Biochemist: A tyrosine on a helix of our target, bacterial 6-carboxy-5,6,7,8-tetrahydropterin synthase, faces a 78-residue minibinder.

The target sequence is: MNEYKSTKLFDGYSVAFRQWRAKHSHCQFMHGYAMKFKVTFIGQLDQLNWVCDFGSFKRNGIKEHMSYMFDHTTVVAADDPKLSHFKKLEKESLIQLRVIDDVGCEKFAEYVCNYINNIVQKETNNRVRVLKVESFEGGTKNSAIYQPITHPKLSYSKDNSDNKKITV

The starting binder is: QRLRDLTPAQRRALKAVVQARAMRKDGRNGVLSDYEVNFLREHGVGSGSPNDREEIQRLYNAVRDEDDAEDRRRRRRQ

Predicted complex (target, then binder):
Amino acid sequence: MNEYKSTKLFDGYSVAFRQWRAKHSHCQFMHGYAMKFKVTFIGQLDQLNWVCDFGSFKRNGIKEHMSYMFDHTTVVAADDPKLSHFKKLEKESLIQLRVIDDVGCEKFAEYVCNYINNIVQKETNNRVRVLKVESFEGGTKNSAIYQPITHPKLSYSKDNSDNKKITV
Amino acid sequence: QRLRDLTPAQRRALKAVVQARAMRKDGRNGVLSDYEVNFLREHGVGSGSPNDREEIQRLYNAVRDEDDAEDRRRRRRQ
Repeated sequence: MNEYKSTKLFDGYSVAFRQWRAKHSHCQFMHGYAMKFKVTFIGQLDQLNWVCDFGSFKRNGIKEHMSYMFDHTTVVAADDPKLSHFKKLEKESLIQLRVIDDVGCEKFAEYVCNYINNIVQKETNNRVRVLKVESFEGGTKNSAIYQPITHPKLSYSKDNSDNKKITV
Repeated sequence: QRLRDLTPAQRRALKAVVQARAMRKDGRNGVLSDYEVNFLREHGVGSGSPNDREEIQRLYNAVRDEDDAEDRRRRRRQ
């Protein structure tokens, strides 16, 4: 049984973040980054010979969530010791604050992978999953790839009962 | 503002915040932070008055609950 891949590029983001633990590096300071995310989907084709219907990303909230998190935002780790200062800046309308557990090119790739995969697996009844995400933080010069070590075996029910309601 | 009166754009904005909270360890429950409320106001959620925070919170909770109910229906596979 063949597996097919397709990709979607999410780009045009301007993100500011810092890695507060990197005391030996300029990465400890807040920087602006031009972020892109290349998402690779893998699975079997549907009846239209598609791996993934990219047109659905507006309807299922993927496009809006990516913009919410990364479009002209300042992303701060939840455990950043200066979080209260960033909250003050947001209150003064100087930044669009977003708080997540971990920040950095690798962690953003993981974040995007897990977020999109959860939606895509549900909507396709596990026919399609995200194989990997590559995040770019300076045009195309630097990138990080998140690819889950364990690749779930693609199970595609022949009776297609994944969305069947079960009364308990 | 009532849940059924939300425009598609307002509903998408609420869903974006629900989904972002789902990615955090502290989860999608609890009181919205100032920046979450600010984002939702900028996207037309709430009355626009200075005191609409409770209304915005109520709408967030309602959209979160719809999303949770949908997830429970999807998990009942095989």

Structural biologist: That is target Tyr68. The structures are predicted, and every effect on binding is a computed judgment of the interface, with nothing measured. Each variant is compared with the baseline, the best design so far.

Biochemist: What does glutamine in place of binder Tyr35 do?

Structural biologist: Tyr35, on the second helix, lies against target Glu90, Leu97, Arg98 and Val99. The mutation is predicted to impair binding severely. No reliable pose emerges; glutamine probably cannot cover that surface as the ring does.

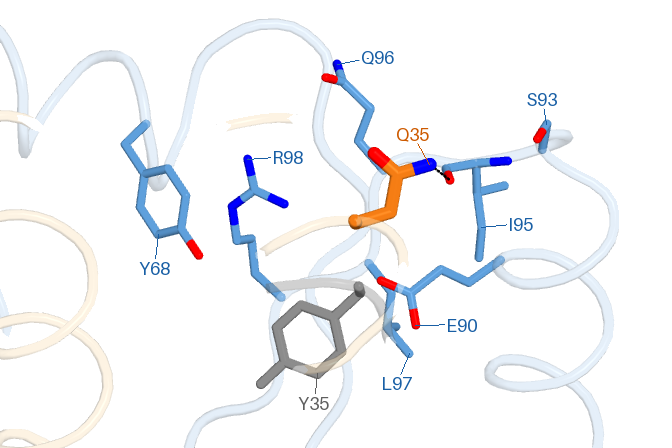
Glutamine (orange) in place of binder Tyr35 (gray), with target residues including Glu90, Leu97 and Arg98 in blue. The close-ups each come from a single predicted structure, whose polar contacts are dashed; the text counts only contacts that most of the models share.

Biochemist: And glycine in place of Met23?

Structural biologist: This first-helix methionine nestles against target Tyr111, Asn114 and Tyr115. The variant ranks far lower, and its placement is uncertain. Glycine removes the hydrophobic side chain and may also loosen the helix.

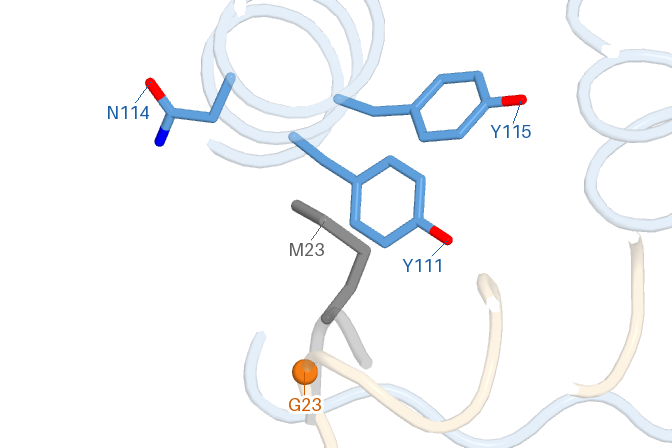
Glycine in place of Met23, overlaid on the baseline pose beside target Tyr111, Asn114 and Tyr115.

Biochemist: What about proline in place of Ala16, glutamate in place of Ala20, serine in place of Asp71 and methionine in place of Arg73?

Structural biologist: Both alanines touch target Tyr68, and Ala16's backbone hydrogen-bonds to target His65. Asp71 pairs with target Lys122; Arg73 has no steady partner. Predicted binding weakens greatly, leaving no dependable pose. Proline could disrupt the helix and glutamate crowd the tyrosine, but neither is tested alone.

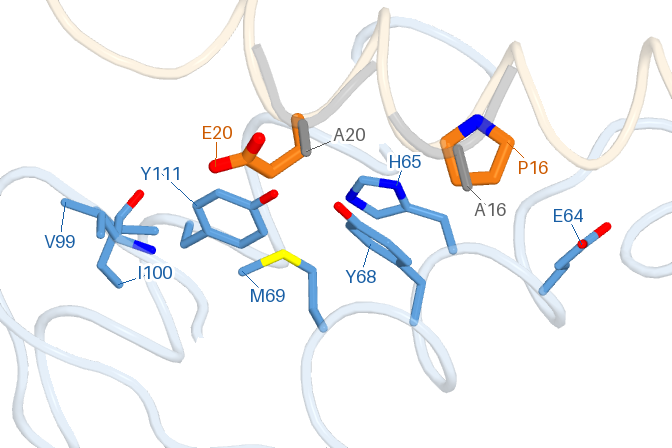
Proline and glutamate in place of Ala16 and Ala20, near target His65 and Tyr68.

Biochemist: Histidine in place of Gln19, with phenylalanine in place of Arg74?

Structural biologist: Gln19 touches and hydrogen-bonds to target Tyr115, while Arg74, on the third helix, leans on target Lys122. The pair is predicted to improve binding greatly and joins the baseline. His19 keeps the packing without the hydrogen bond, Phe74 covers target Gln121 and Lys122, and binder Gln78 gains a hydrogen bond to target Asn126. A neutral ring plausibly suits the lysine's hydrocarbon stem better than another positive charge.

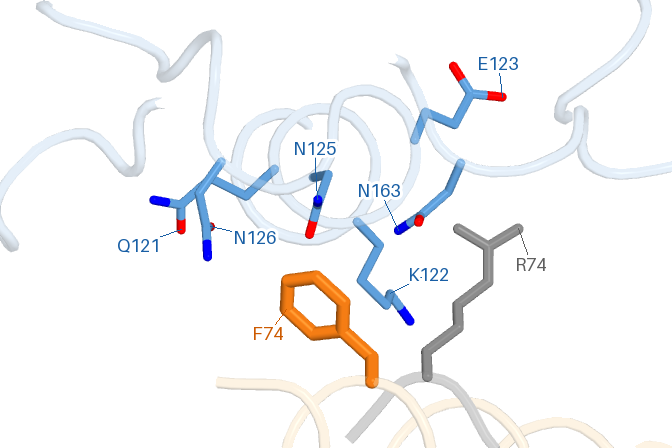
Phenylalanine in place of Arg74, near target Gln121, Lys122 and Asn126.

Biochemist: How does threonine in place of Phe39 fare?

Structural biologist: Phe39 reaches from the second helix to target Tyr68. This variant ranks far lower and cannot be placed confidently. Threonine is probably too short to replace the contact between rings.

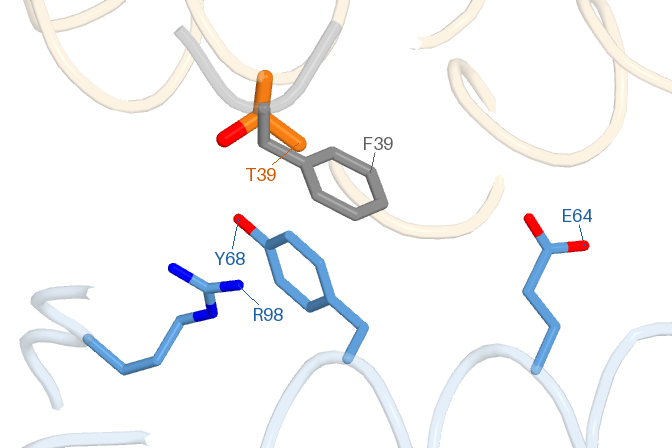
Threonine in place of Phe39, near target Glu64, Tyr68 and Arg98.

Biochemist: Take asparagine in place of Arg11, valine in place of His19, leucine in place of Tyr35 and tryptophan in place of Phe74.

Structural biologist: Arg11 has no consistent contact. His19 meets target Tyr115, Phe74 meets Gln121 and Lys122, and Tyr35 now supplements its packing with a hydrogen bond to target Val99's backbone. The combination is predicted to weaken binding sharply. Without a trustworthy pose, the cause stays unresolved.

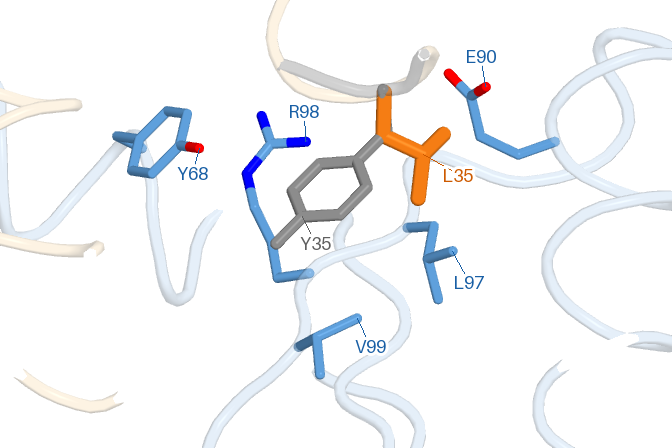
Leucine in place of Tyr35, overlaid on the baseline pose beside target Glu90, Arg98 and Val99.

Biochemist: And histidine in place of Tyr35, alone?

Structural biologist: The tyrosine spans target Glu90 and the strand from Leu97 to Val99. Histidine ranks far lower. It keeps much of the packing and hydrogen-bonds to Leu97's backbone, but loses Val99, while binder Asn38 loses its hydrogen bond to Glu90. Tyrosine's longer reach seems to matter.

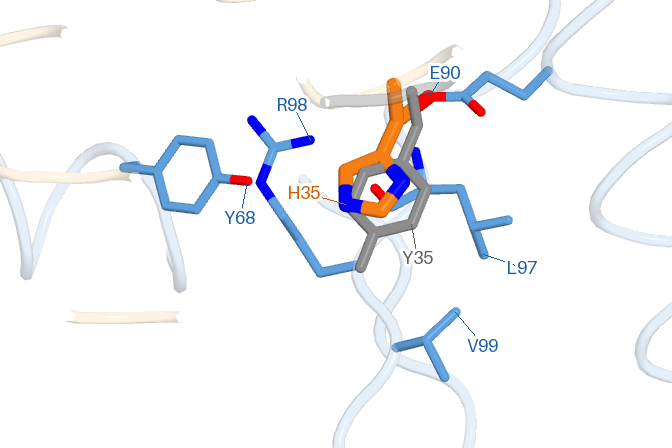
Histidine in place of Tyr35, near target Glu90, Leu97 and Val99.

Biochemist: Glycine in place of Lys15, plus serine in place of Phe39?

Structural biologist: Lys15 lacks a regular partner; Phe39 rests on target Tyr68. These mutations are predicted to impair binding heavily. Ser39 only grazes Tyr68, again suggesting that a ring is needed, though glycine may also destabilize the first helix.

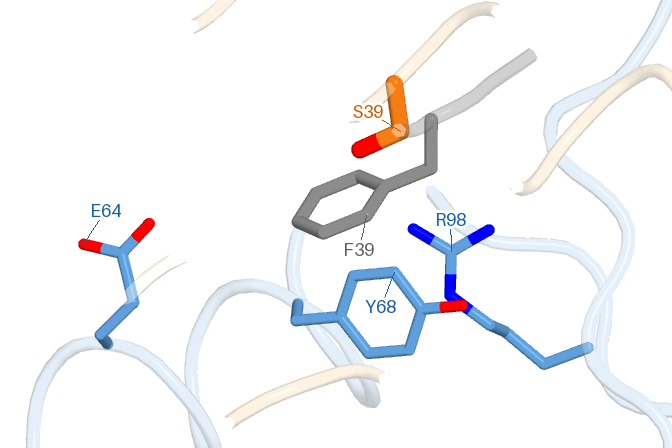
Serine in place of Phe39, near target Glu64 and Tyr68.

Biochemist: What of aspartate in place of Arg12 and serine in place of Lys25?

Structural biologist: Arg12 forms a salt bridge with target Glu64. Lys25, in a loop, touches target Asp101 and hydrogen-bonds to it through its backbone. The variant ranks far lower, with no convincing pose. Repulsion between aspartate and Glu64 is a plausible cause.

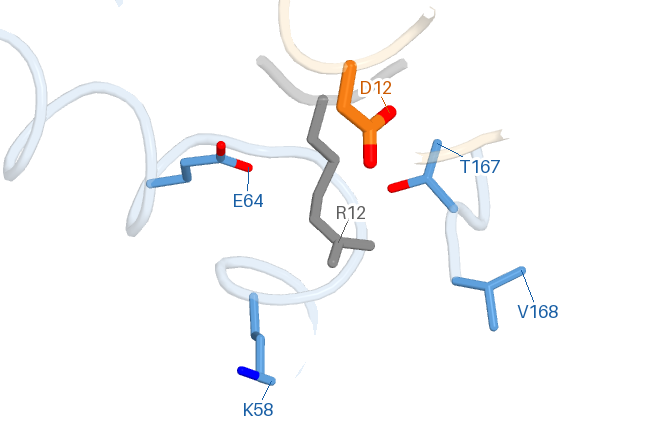
Aspartate in place of Arg12, near target Lys58 and Glu64.

Biochemist: Methionine in place of Phe74?

Structural biologist: The ring lies across target Gln121 and Lys122. Replacing it is predicted to weaken binding greatly. Methionine retains only Lys122, the binder shifts, and its Gln78 loses target Asn126. A broad, rigid side chain may hold this helix better.

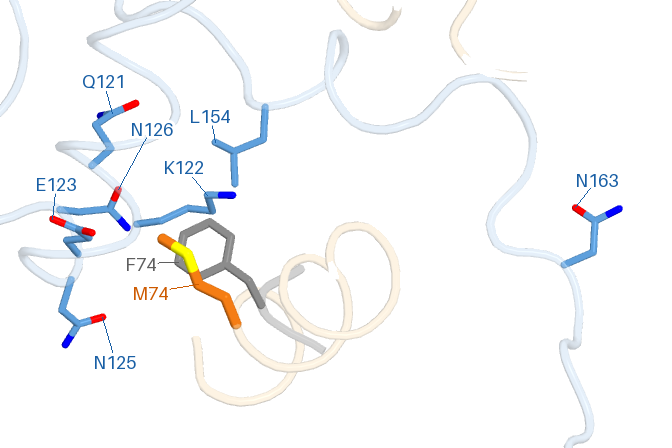
Methionine in place of Phe74, near target Gln121, Lys122 and Asn126.

Biochemist: Consider aspartate in place of Arg12, glutamine in place of Lys15, asparagine in place of His19 and isoleucine in place of Glu70.

Structural biologist: Of these, only Arg12 and His19 have steady partners, target Glu64 and Tyr115 respectively. The variant ranks far lower, and its position is unreliable. Aspartate may again repel Glu64, but the other mutations could contribute.

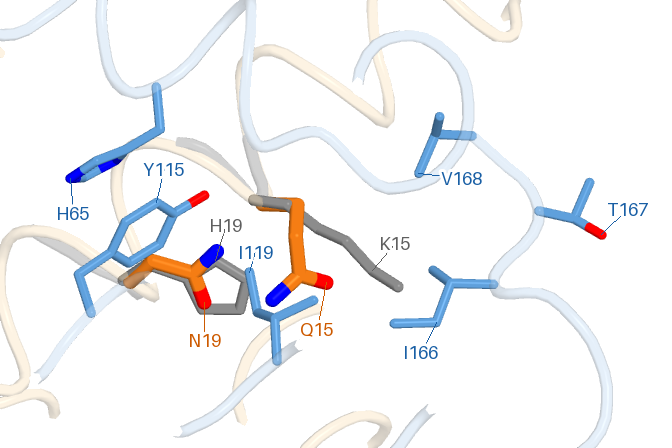
Glutamine and asparagine in place of Lys15 and His19, overlaid on the baseline pose beside target His65 and Tyr115.

Biochemist: Glutamine in place of Asp34, together with methionine in place of Phe74?

Structural biologist: Asp34 just brushes target Glu90, while Phe74 covers target Gln121 and Lys122. Predicted binding weakens sharply, with no credible pose. Methionine alone already ranks far lower, so glutamine's effect is unclear.

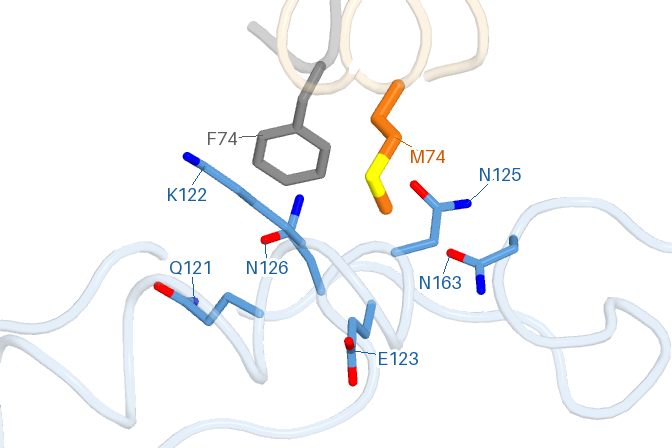
Methionine in place of Phe74, with target Gln121, Lys122 and Asn125.

Biochemist: How about tyrosine in place of Phe39?

Structural biologist: Phenylalanine's partner is target Tyr68. The mutation is predicted to strengthen binding and enters the baseline. Tyr39 preserves the ring packing and adds a hydrogen bond to target Glu64, so the hydroxyl likely explains the gain.

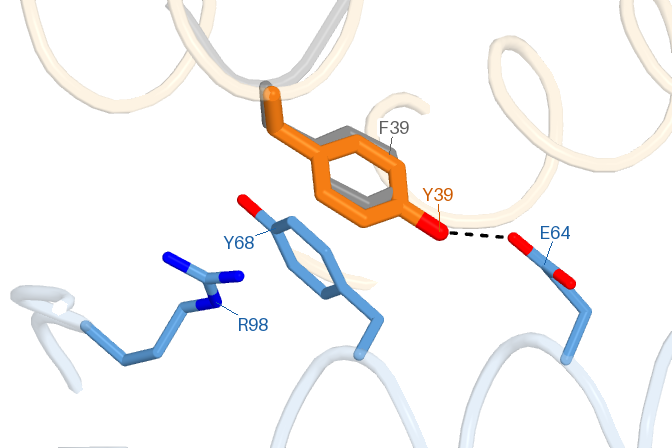
Tyrosine in place of Phe39, near target Glu64 and Tyr68.

Biochemist: Lysine in place of Arg12, and serine in place of Ala20?

Structural biologist: Arg12 lies against target Glu64, and Ala20 against target Tyr68. This variant ranks lower. Both contacts persist and Lys12 also reaches target Lys58 and Arg59, though binder Arg24 loses target Val99. The contacts offer no clear explanation.

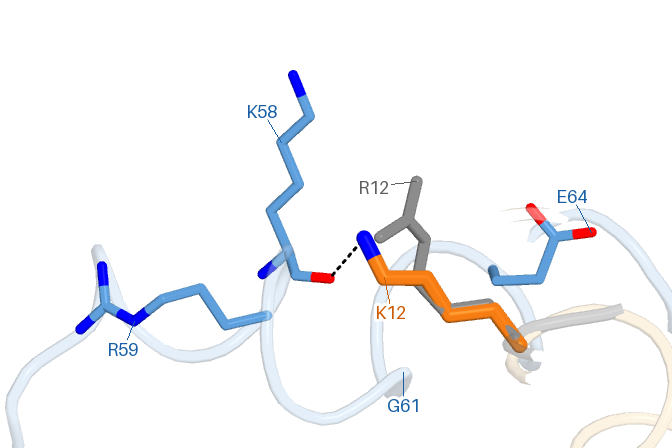
Lysine in place of Arg12, near target Lys58, Arg59 and Glu64.

Biochemist: What does lysine in place of His43 do?

Structural biologist: His43, on the second helix, scarcely reaches target Glu64. Lysine is predicted to improve binding and is carried forward. It forms a salt bridge with Glu64, probably helped by its length and dependable positive charge.

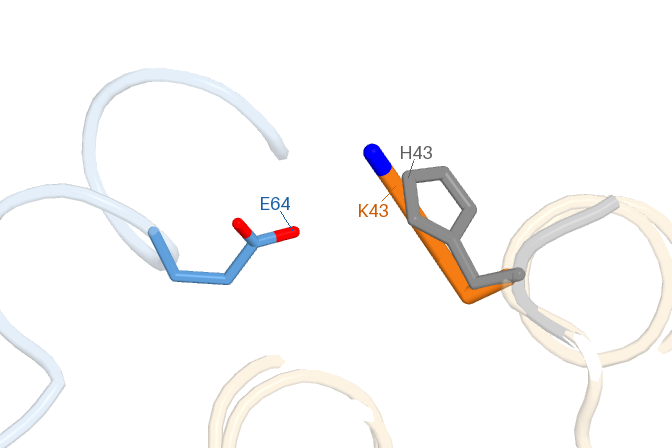
Lysine in place of His43, beside target Glu64.

Biochemist: And leucine in place of Arg12, methionine in place of His19, serine in place of Lys25 and glutamate in place of Ser33?

Structural biologist: On the target, Arg12 touches Gly61 and Glu64, His19 touches Tyr115, and Lys25 touches Asp101; Ser33 has no lasting contact. The variant ranks higher and becomes the baseline. Leu12 and Met19 keep the packing against Glu64 and Tyr115, Ser25 adds a side-chain hydrogen bond to Asp101, and Glu33 forms a salt bridge with target Lys87. The pose shifts, bringing binder Ala22 and Met23 against target Tyr156 and Leu154 and pairing binder Arg24 with Asp101. The new polar contacts may help, but no single mutation can take the credit.

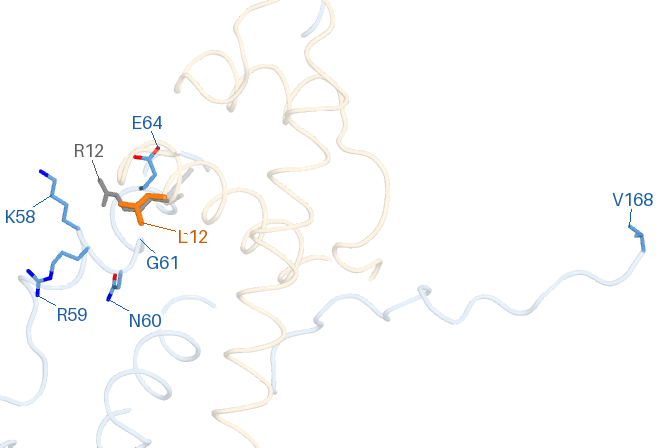
Leucine in place of Arg12, near target Gly61 and Glu64.

Biochemist: Which design ranks highest overall?

Structural biologist: That one, far above the start. It carries Leu12, Met19, Ser25, Glu33, Tyr39, Lys43 and Phe74.

Its sequence is: QRLRDLTPAQRLALKAVVMARAMRSDGRNGVLEDYEVNYLREKGVGSGSPNDREEIQRLYNAVRDEDDAEDRRFRRRQ

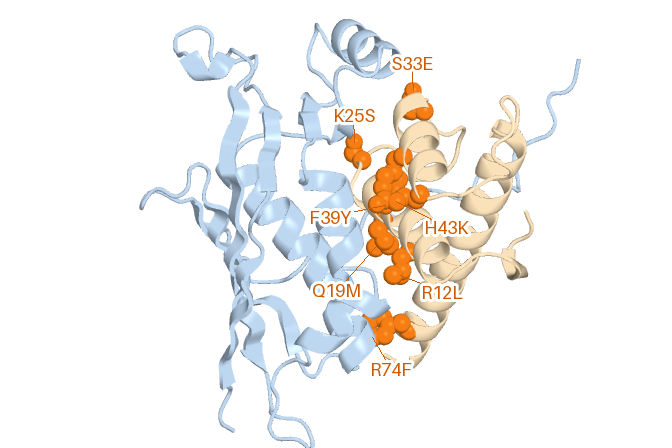
The whole final complex, with the target pale blue, the binder pale orange and side chains that differ from the start as orange spheres.

Biochemist: So what does this target want from a binder?

Structural biologist: The predictions favor large side chains at the main packing sites: binder Tyr35 along the target's Leu97 to Val99 strand, Met23 against target Tyr111 and Tyr115, Phe74 over target Gln121 and Lys122, and a ring at position 39, preferably tyrosine, against target Tyr68.

Around these, they favor complementary polar partners, most clearly binder Tyr39 and Lys43 for target Glu64. Binder Leu12, Met19, Ser25 and Glu33 are supported only as a group.

They disfavor trading the anchoring rings or Met23 for smaller side chains. Less certainly, because these mutations only appear in combinations, they argue for keeping the small alanines at binder positions 16 and 20 and avoiding aspartate at position 12, next to the target's acidic Glu64.